# Editing a nanobody against a response regulator receiver

The starting design is a nanobody set against helices, a strand and loops of a response regulator receiver from Rhodomicrobium. Every structure, gain and loss described here is computed, not measured.

Target: MRASLPTEPASERDDLKAENPIEGVRVFFVEDEVLVAMLMEDFLEELGCVVAASAHRVGAALQKIEQVKFDVAVLDINVAGETVTPVAEELERRSIPFIFASGYCGNVLDDRFAGRPLLIKPFGQADLAAALLKALAKPAE

Starting nanobody: QVQLVESGGGLVQVGGSLRLSCVVSGSISDGGLMGWYRQAPGKRREMVADILSNGYADYAGSVKGRFTISRDNAKKTSYLQMNNVKPEDTGVYYCRLYEYRGYWGQGTQVTVSS

Structure prediction before any mutation:
Amino acid sequence: MRASLPTEPASERDDLKAENPIEGVRVFFVEDEVLVAMLMEDFLEELGCVVAASAHRVGAALQKIEQVKFDVAVLDINVAGETVTPVAEELERRSIPFIFASGYCGNVLDDRFAGRPLLIKPFGQADLAAALLKALAKPAE
Amino acid sequence: QVQLVESGGGLVQVGGSLRLSCVVSGSISDGGLMGWYRQAPGKRREMVADILSNGYADYAGSVKGRFTISRDNAKKTSYLQMNNVKPEDTGVYYCRLYEYRGYWGQGTQVTVSS
């Protein structure tokens, strides 16, 4: 409510009802750890996103990108001992936005991807939402 | 209207086999990505396997080598062959079609007994 900020009545209803700007966004993610993948699906579902597909290996990811439509991707930097670089390159070629997720150590990416949003594990649902929105906002209106 | 109808669930002994089927009815594109998920009591729903319309199959590590997913595009059907089942395979198995909004079946119970 307006406890700390002025609000219009229509603005409040819009905030509660249409407050989720990420609703309906189709998300593809690449993650090899089962428990993290389960949590990712739960976070995305709770945010109102659509899990378009997921993959636990780079090869599977490349196959699914060719066949599945989605709006944004979340790429674990290291997937089953492989770097996710080929997937990121393919997404760039297709002009599809993406973000990275990384373990404890932060920026270990190739300079080519320095401008992409990066989530440090462990991250919460709100962190995920913010990073996805940042990636999706790259085009001017 | 799209409906997913699962069949083939039931009781199976450890080390045994079971085959699940999922028939999609209604107007859909080429059947998109089709998949199977499972949910054990008190646990989150997890992906088991999925398969692209071109036949490329992907598996969760816990079932790879034991389960086989296949599909018949003409019949709009996916199959999950479960071999060498283990107690941890017990749960409700859900068929999923990844069309734009995603569709789920009502689920079929698989119970693995010793």

Numbering is sequential along each chain, not an antibody scheme. In the binder's CDR2, L52 rests on target Q63, K64 and Q67, while D50 and D58 form salt bridges with that lysine. In CDR3, R96 pairs with target E41, and Y98 covers target A52 and A53. Each trial edits the incumbent, the best design so far.

## The CDRs and the target surface from V50 to Q67

Trial 1 combines L52F and Y100R. Binder L52 lies against the target's Q63–Q67 helical patch, while Y100 grazes target R26 and V50. Benchmarked against the incumbent, the variant ranks far lower for predicted binding. No reliable pose emerges to explain why, and the starting design stays.

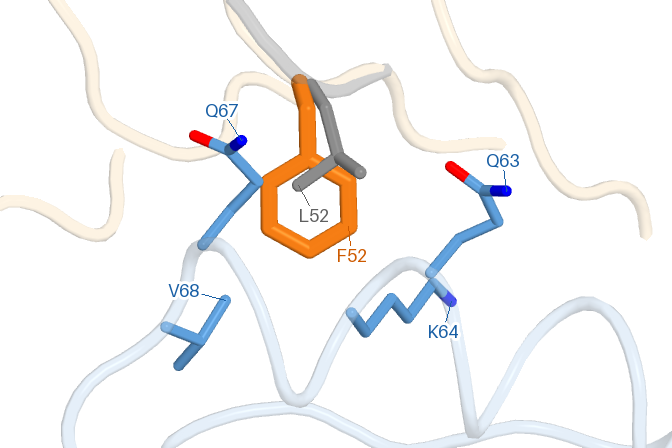
L52F overlaid on the earlier pose near target Q63, K64 and Q67, with the old side chain gray, the new one orange and target residues blue. Dashes in these pictures mark polar contacts in a single prediction; the discussion ignores those that don't recur across predictions.

Trial 2 makes Y59R and Y98T. Binder Y59 hydrogen-bonds through its backbone to target H56, and Y98 covers target A52 and A53. The predicted binding outlook is positive, and both edits carry forward. R59 keeps the backbone bond, while T98 retains only the A52 contact. A smaller residue may sit more comfortably against the alanines, but neither edit is tested alone.

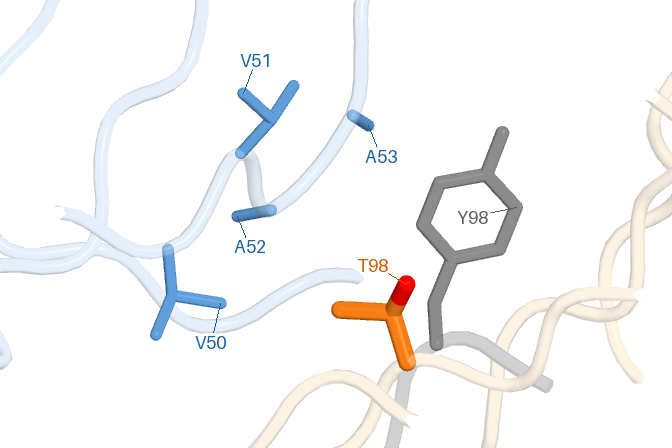
Y98T beside target V51, A52 and A53.

Trial 3 tries L33I and T98Q, where binder L33 touches target A53 and T98 touches target A52. The expectation is that this pair greatly weakens binding, so it is dropped. The variant cannot be placed with confidence, leaving the cause open.

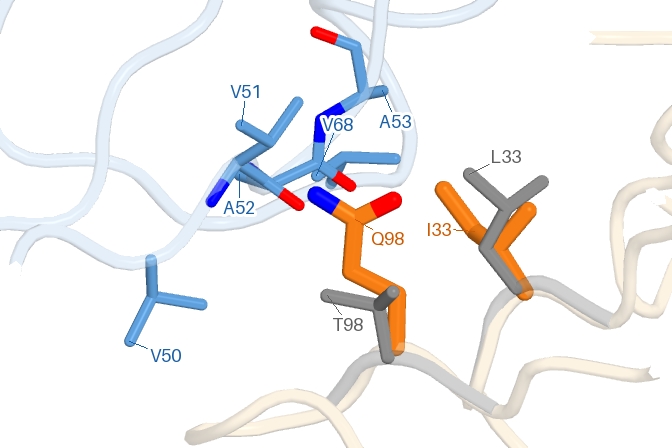
T98Q and L33I overlaid on the earlier pose near target A52, A53 and V68.

Trial 4 pairs D50G with G102E. Binder D50 forms a salt bridge with target K64, and G102 brushes target V50. The short version: worse predicted binding, and the incumbent stays. The nanobody adopts a different pose, with G50 just reaching target V34 and M38, and E102 skimming target V51. Losing the charge pair may remove an anchor.

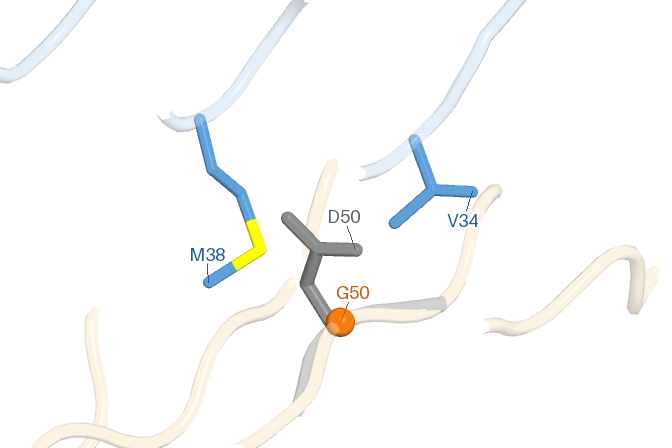
D50G near target V34 and M38, with the old binder overlaid on the new pose.

Trial 5 combines L33I, T98Q and R101G. The outgoing residues touch target A53, A52 and, faintly, V50, respectively. Against the incumbent, this variant ranks higher for predicted binding and replaces it.

The pose shifts. Binder I33 meets target K64, Q98 lies on target A53 and S54 and hydrogen-bonds to the serine's side chain and backbone, and G101 bonds backbone to backbone with target V51. Binder Y37 trades target E41 for V34 and H56. Only R101G separates this variant from trial 3, so it makes the difference in this setting, perhaps because flexible glycine lets the two backbones approach.

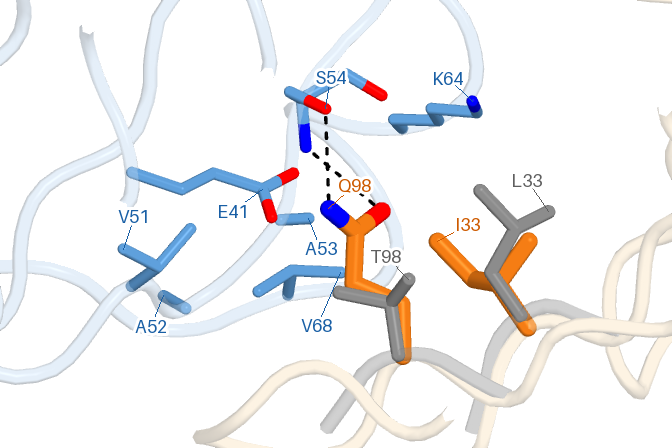
T98Q and L33I near target A53, S54 and K64, with the old binder overlaid on the new pose.

## CDR2 on the helix, CDR3 on the strand and loops

Trial 6 makes S29D, L52F and Q98Y. Binder S29 has no lasting contact, L52 sits on the helical patch, and Q98 bonds to target S54. The predicted binding outlook is strongly negative, and nothing is kept. There is no dependable pose, though two added rings might crowd the interface.

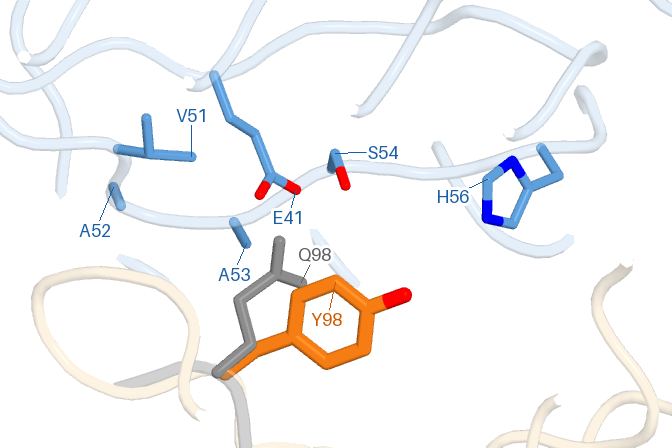
Q98Y overlaid on the earlier pose near target E41, A53 and S54.

Trial 7 pairs N54H with Y56A. Binder N54 just reaches target Q67, and Y56 leans on target Q63. The computed estimate is that these edits sharply weaken binding, so both are dropped. H54 now lies against Q67 and hydrogen-bonds to it, but A56 scarcely reaches Q63. The new bond may not repay the loss of the aromatic surface.

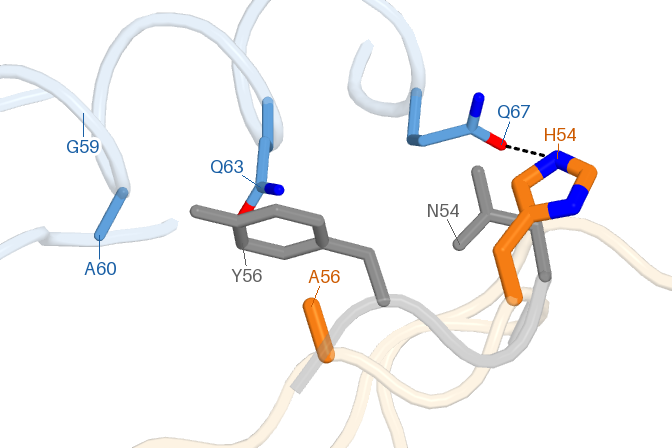
Y56A and N54H beside target A60, Q63 and Q67.

Trial 8 tries R96Y and Y100T. Binder R96 pairs with target E41, while Y100 now nestles among target R26, V50, A52 and V68 and bonds to the backbone of target K69. In short, predicted binding is far worse, and the incumbent stands. No trustworthy pose results, but giving up a salt bridge and a well-seated ring together is a plausible cause.

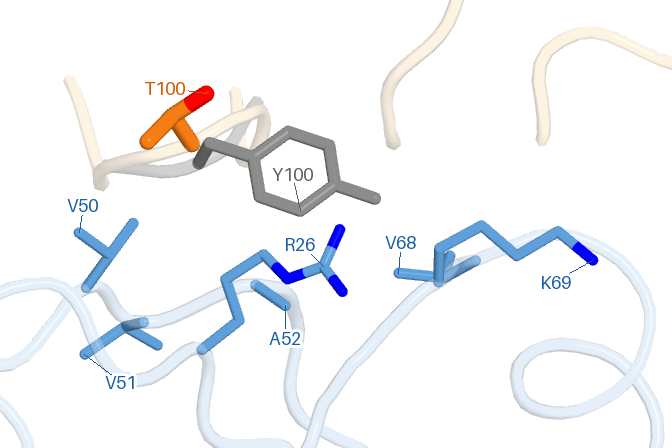
Y100T overlaid on the earlier pose near target R26, V50, V68 and K69.

Trial 9 makes L52F and Q98Y, replacing the leucine on the helical patch and the glutamine bonded to target S54. Compared with the incumbent, the variant ranks far lower for predicted binding and is discarded. Its placement is again uncertain. The setback in trial 6 therefore does not require S29D, although the effects of the two rings remain entangled.

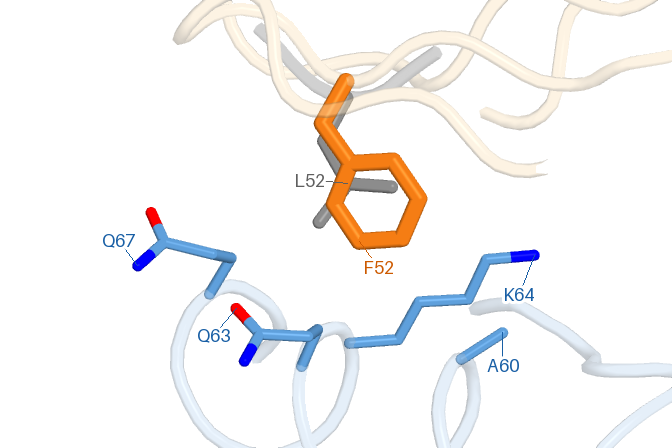
L52F overlaid on the earlier pose near target Q63, K64 and Q67.

Trial 10 combines I33Y and Y100S. Binder I33 touches target K64, and Y100 occupies the site around target V50 and V68. The modelled binding outlook is strongly negative, so neither edit survives. With no credible pose, one can only infer that serine is too small for its site, or tyrosine too large at 33.

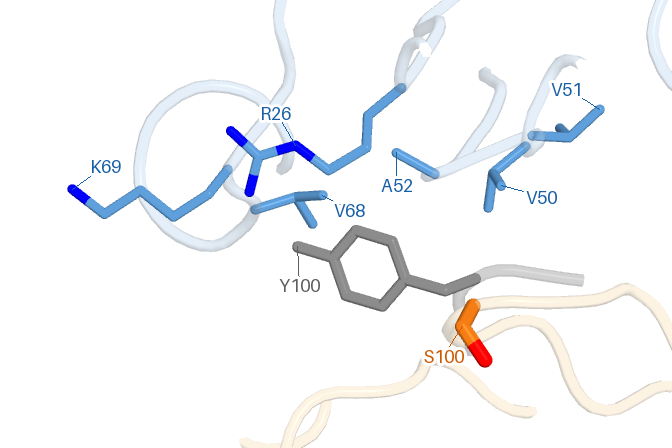
Y100S overlaid on the earlier pose near target R26, V50, A52 and V68.

Trial 11 makes L52V on the helical patch and Y100L at the site around target V50 and V68. The expectation is much weaker binding, and the incumbent remains. In a shifted pose, V52 keeps target K64 and Q67 but loses Q63, and L100 rests only on target K69. Binder S53 and N54 gain hydrogen bonds to the helix, which apparently cannot offset the lost packing.

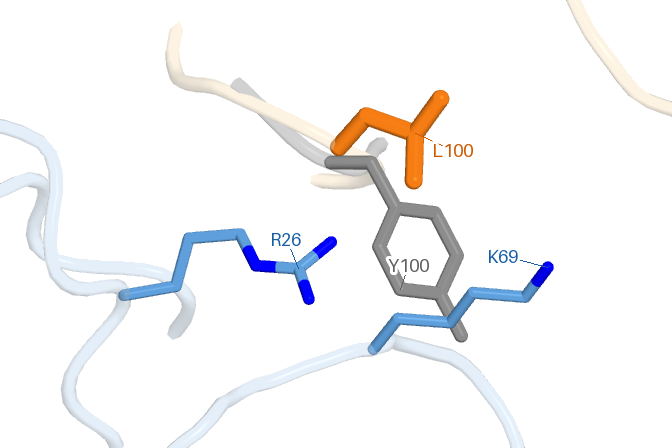
Y100L near target R26 and K69, with the old binder overlaid on the new pose.

## In and around the CDR2 and CDR3 contacts

Trial 12 pairs R59Y, a return to the original tyrosine, with E99N. Neither outgoing residue touches the target consistently. The short version: better predicted binding, and both edits carry forward. The new residues make no lasting contact either, although neighbouring binder D58 gains packing against target R57. The contacts do not clearly explain the gain, which may be indirect.

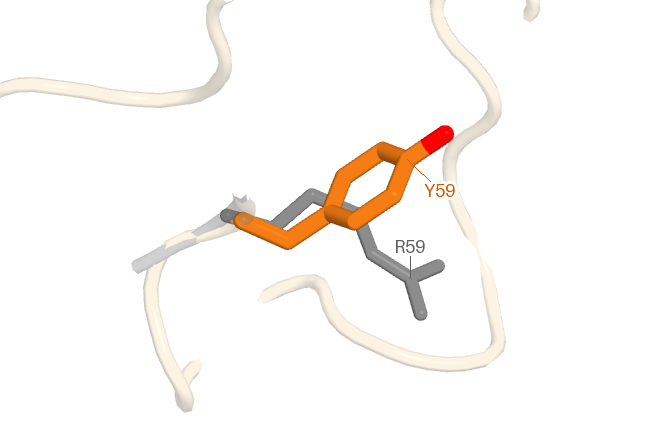
R59Y, with no target residue close enough to be drawn.

Trial 13 makes L52E, D58L and Q98A. Binder L52 lies on the helical patch, D58 pairs with target R57 and touches A60, and Q98 hydrogen-bonds to target E41 and S54. Benchmarked against the incumbent, the variant ranks far lower for predicted binding and is set aside. No firm pose is found, perhaps because a hydrophobic contact, a salt bridge and hydrogen bonds are all disturbed at once.

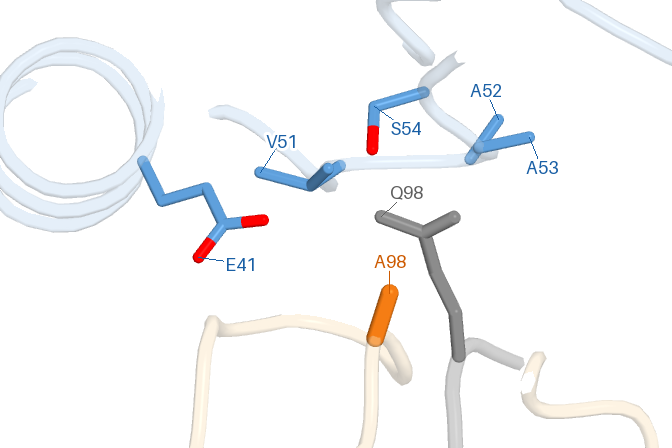
Q98A beside target E41, A53 and S54.

Trial 14 combines D50W, N54E and Y100K. Binder D50 pairs with target K64, N54 touches target Q67, and Y100 sits among target R26, V50, A52 and V68. The predicted binding outlook is strongly negative, and the incumbent holds. The pose is unresolved, but tryptophan cannot form the salt bridge, and lysine may be unwelcome beside positively charged R26.

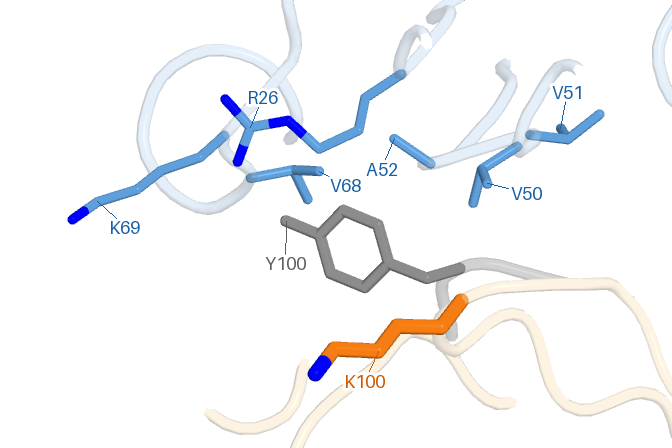
Y100K overlaid on the earlier pose near target R26, V50, V68 and K69.

Trial 15 tries D50N and Y100F. Binder D50 offers a negative charge to target K64, and Y100 supplements its packing with a bond to the backbone of target K69. The computed estimate is that these edits greatly weaken binding, so neither is kept. No reliable pose emerges. Both edits roughly preserve shape, which suggests that the charge, the hydroxyl or both matter.

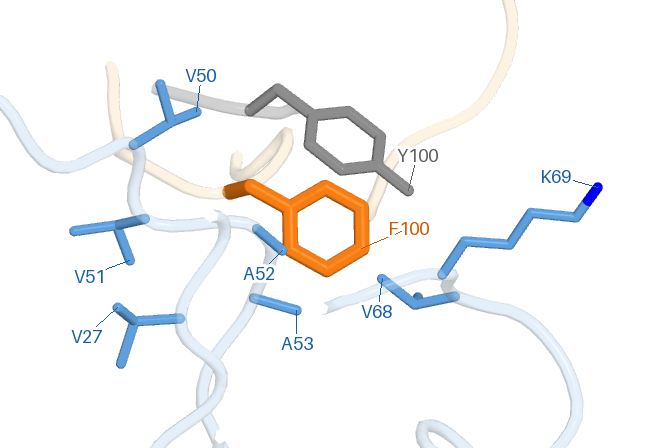
Y100F overlaid on the earlier pose near target V50, A52, V68 and K69.

## The whole interface

The best design comes from trial 12 and ranks far above the start for predicted binding. Its net edits are L33I, Y98Q, E99N and R101G.

Final nanobody: QVQLVESGGGLVQVGGSLRLSCVVSGSISDGGIMGWYRQAPGKRREMVADILSNGYADYAGSVKGRFTISRDNAKKTSYLQMNNVKPEDTGVYYCRLQNYGGYWGQGTQVTVSS

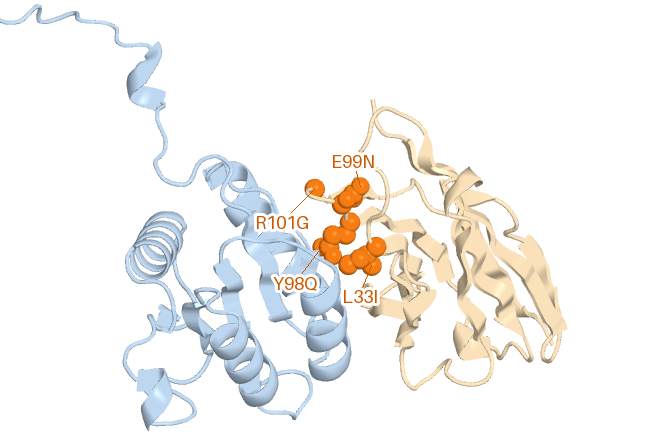
The final complex, with the target pale blue, the binder pale orange and side chains that differ from the start as orange spheres.

On the helical side of this target, the predictions favor acidic residues at binder positions 50 and 58, facing target K64 and R57. Medium-sized aliphatic side chains at 33 and 52 lie against that lysine, and tyrosine at 56 covers target Q63.

In CDR3, they favor arginine at 96 opposite target E41, and tyrosine at 100 for both packing and a hydrogen bond. Glutamine at 98 suits target S54 when accompanied by glycine at 101, whose backbone meets target V51.

They disfavor combinations that put rings at 33, 52 or 98, remove the salt-bridging charges, or replace binder Y56 or Y100. Because the edits come in groups, most of these preferences are inferred from combinations, and the clearest evidence for a single residue supports glycine at 101.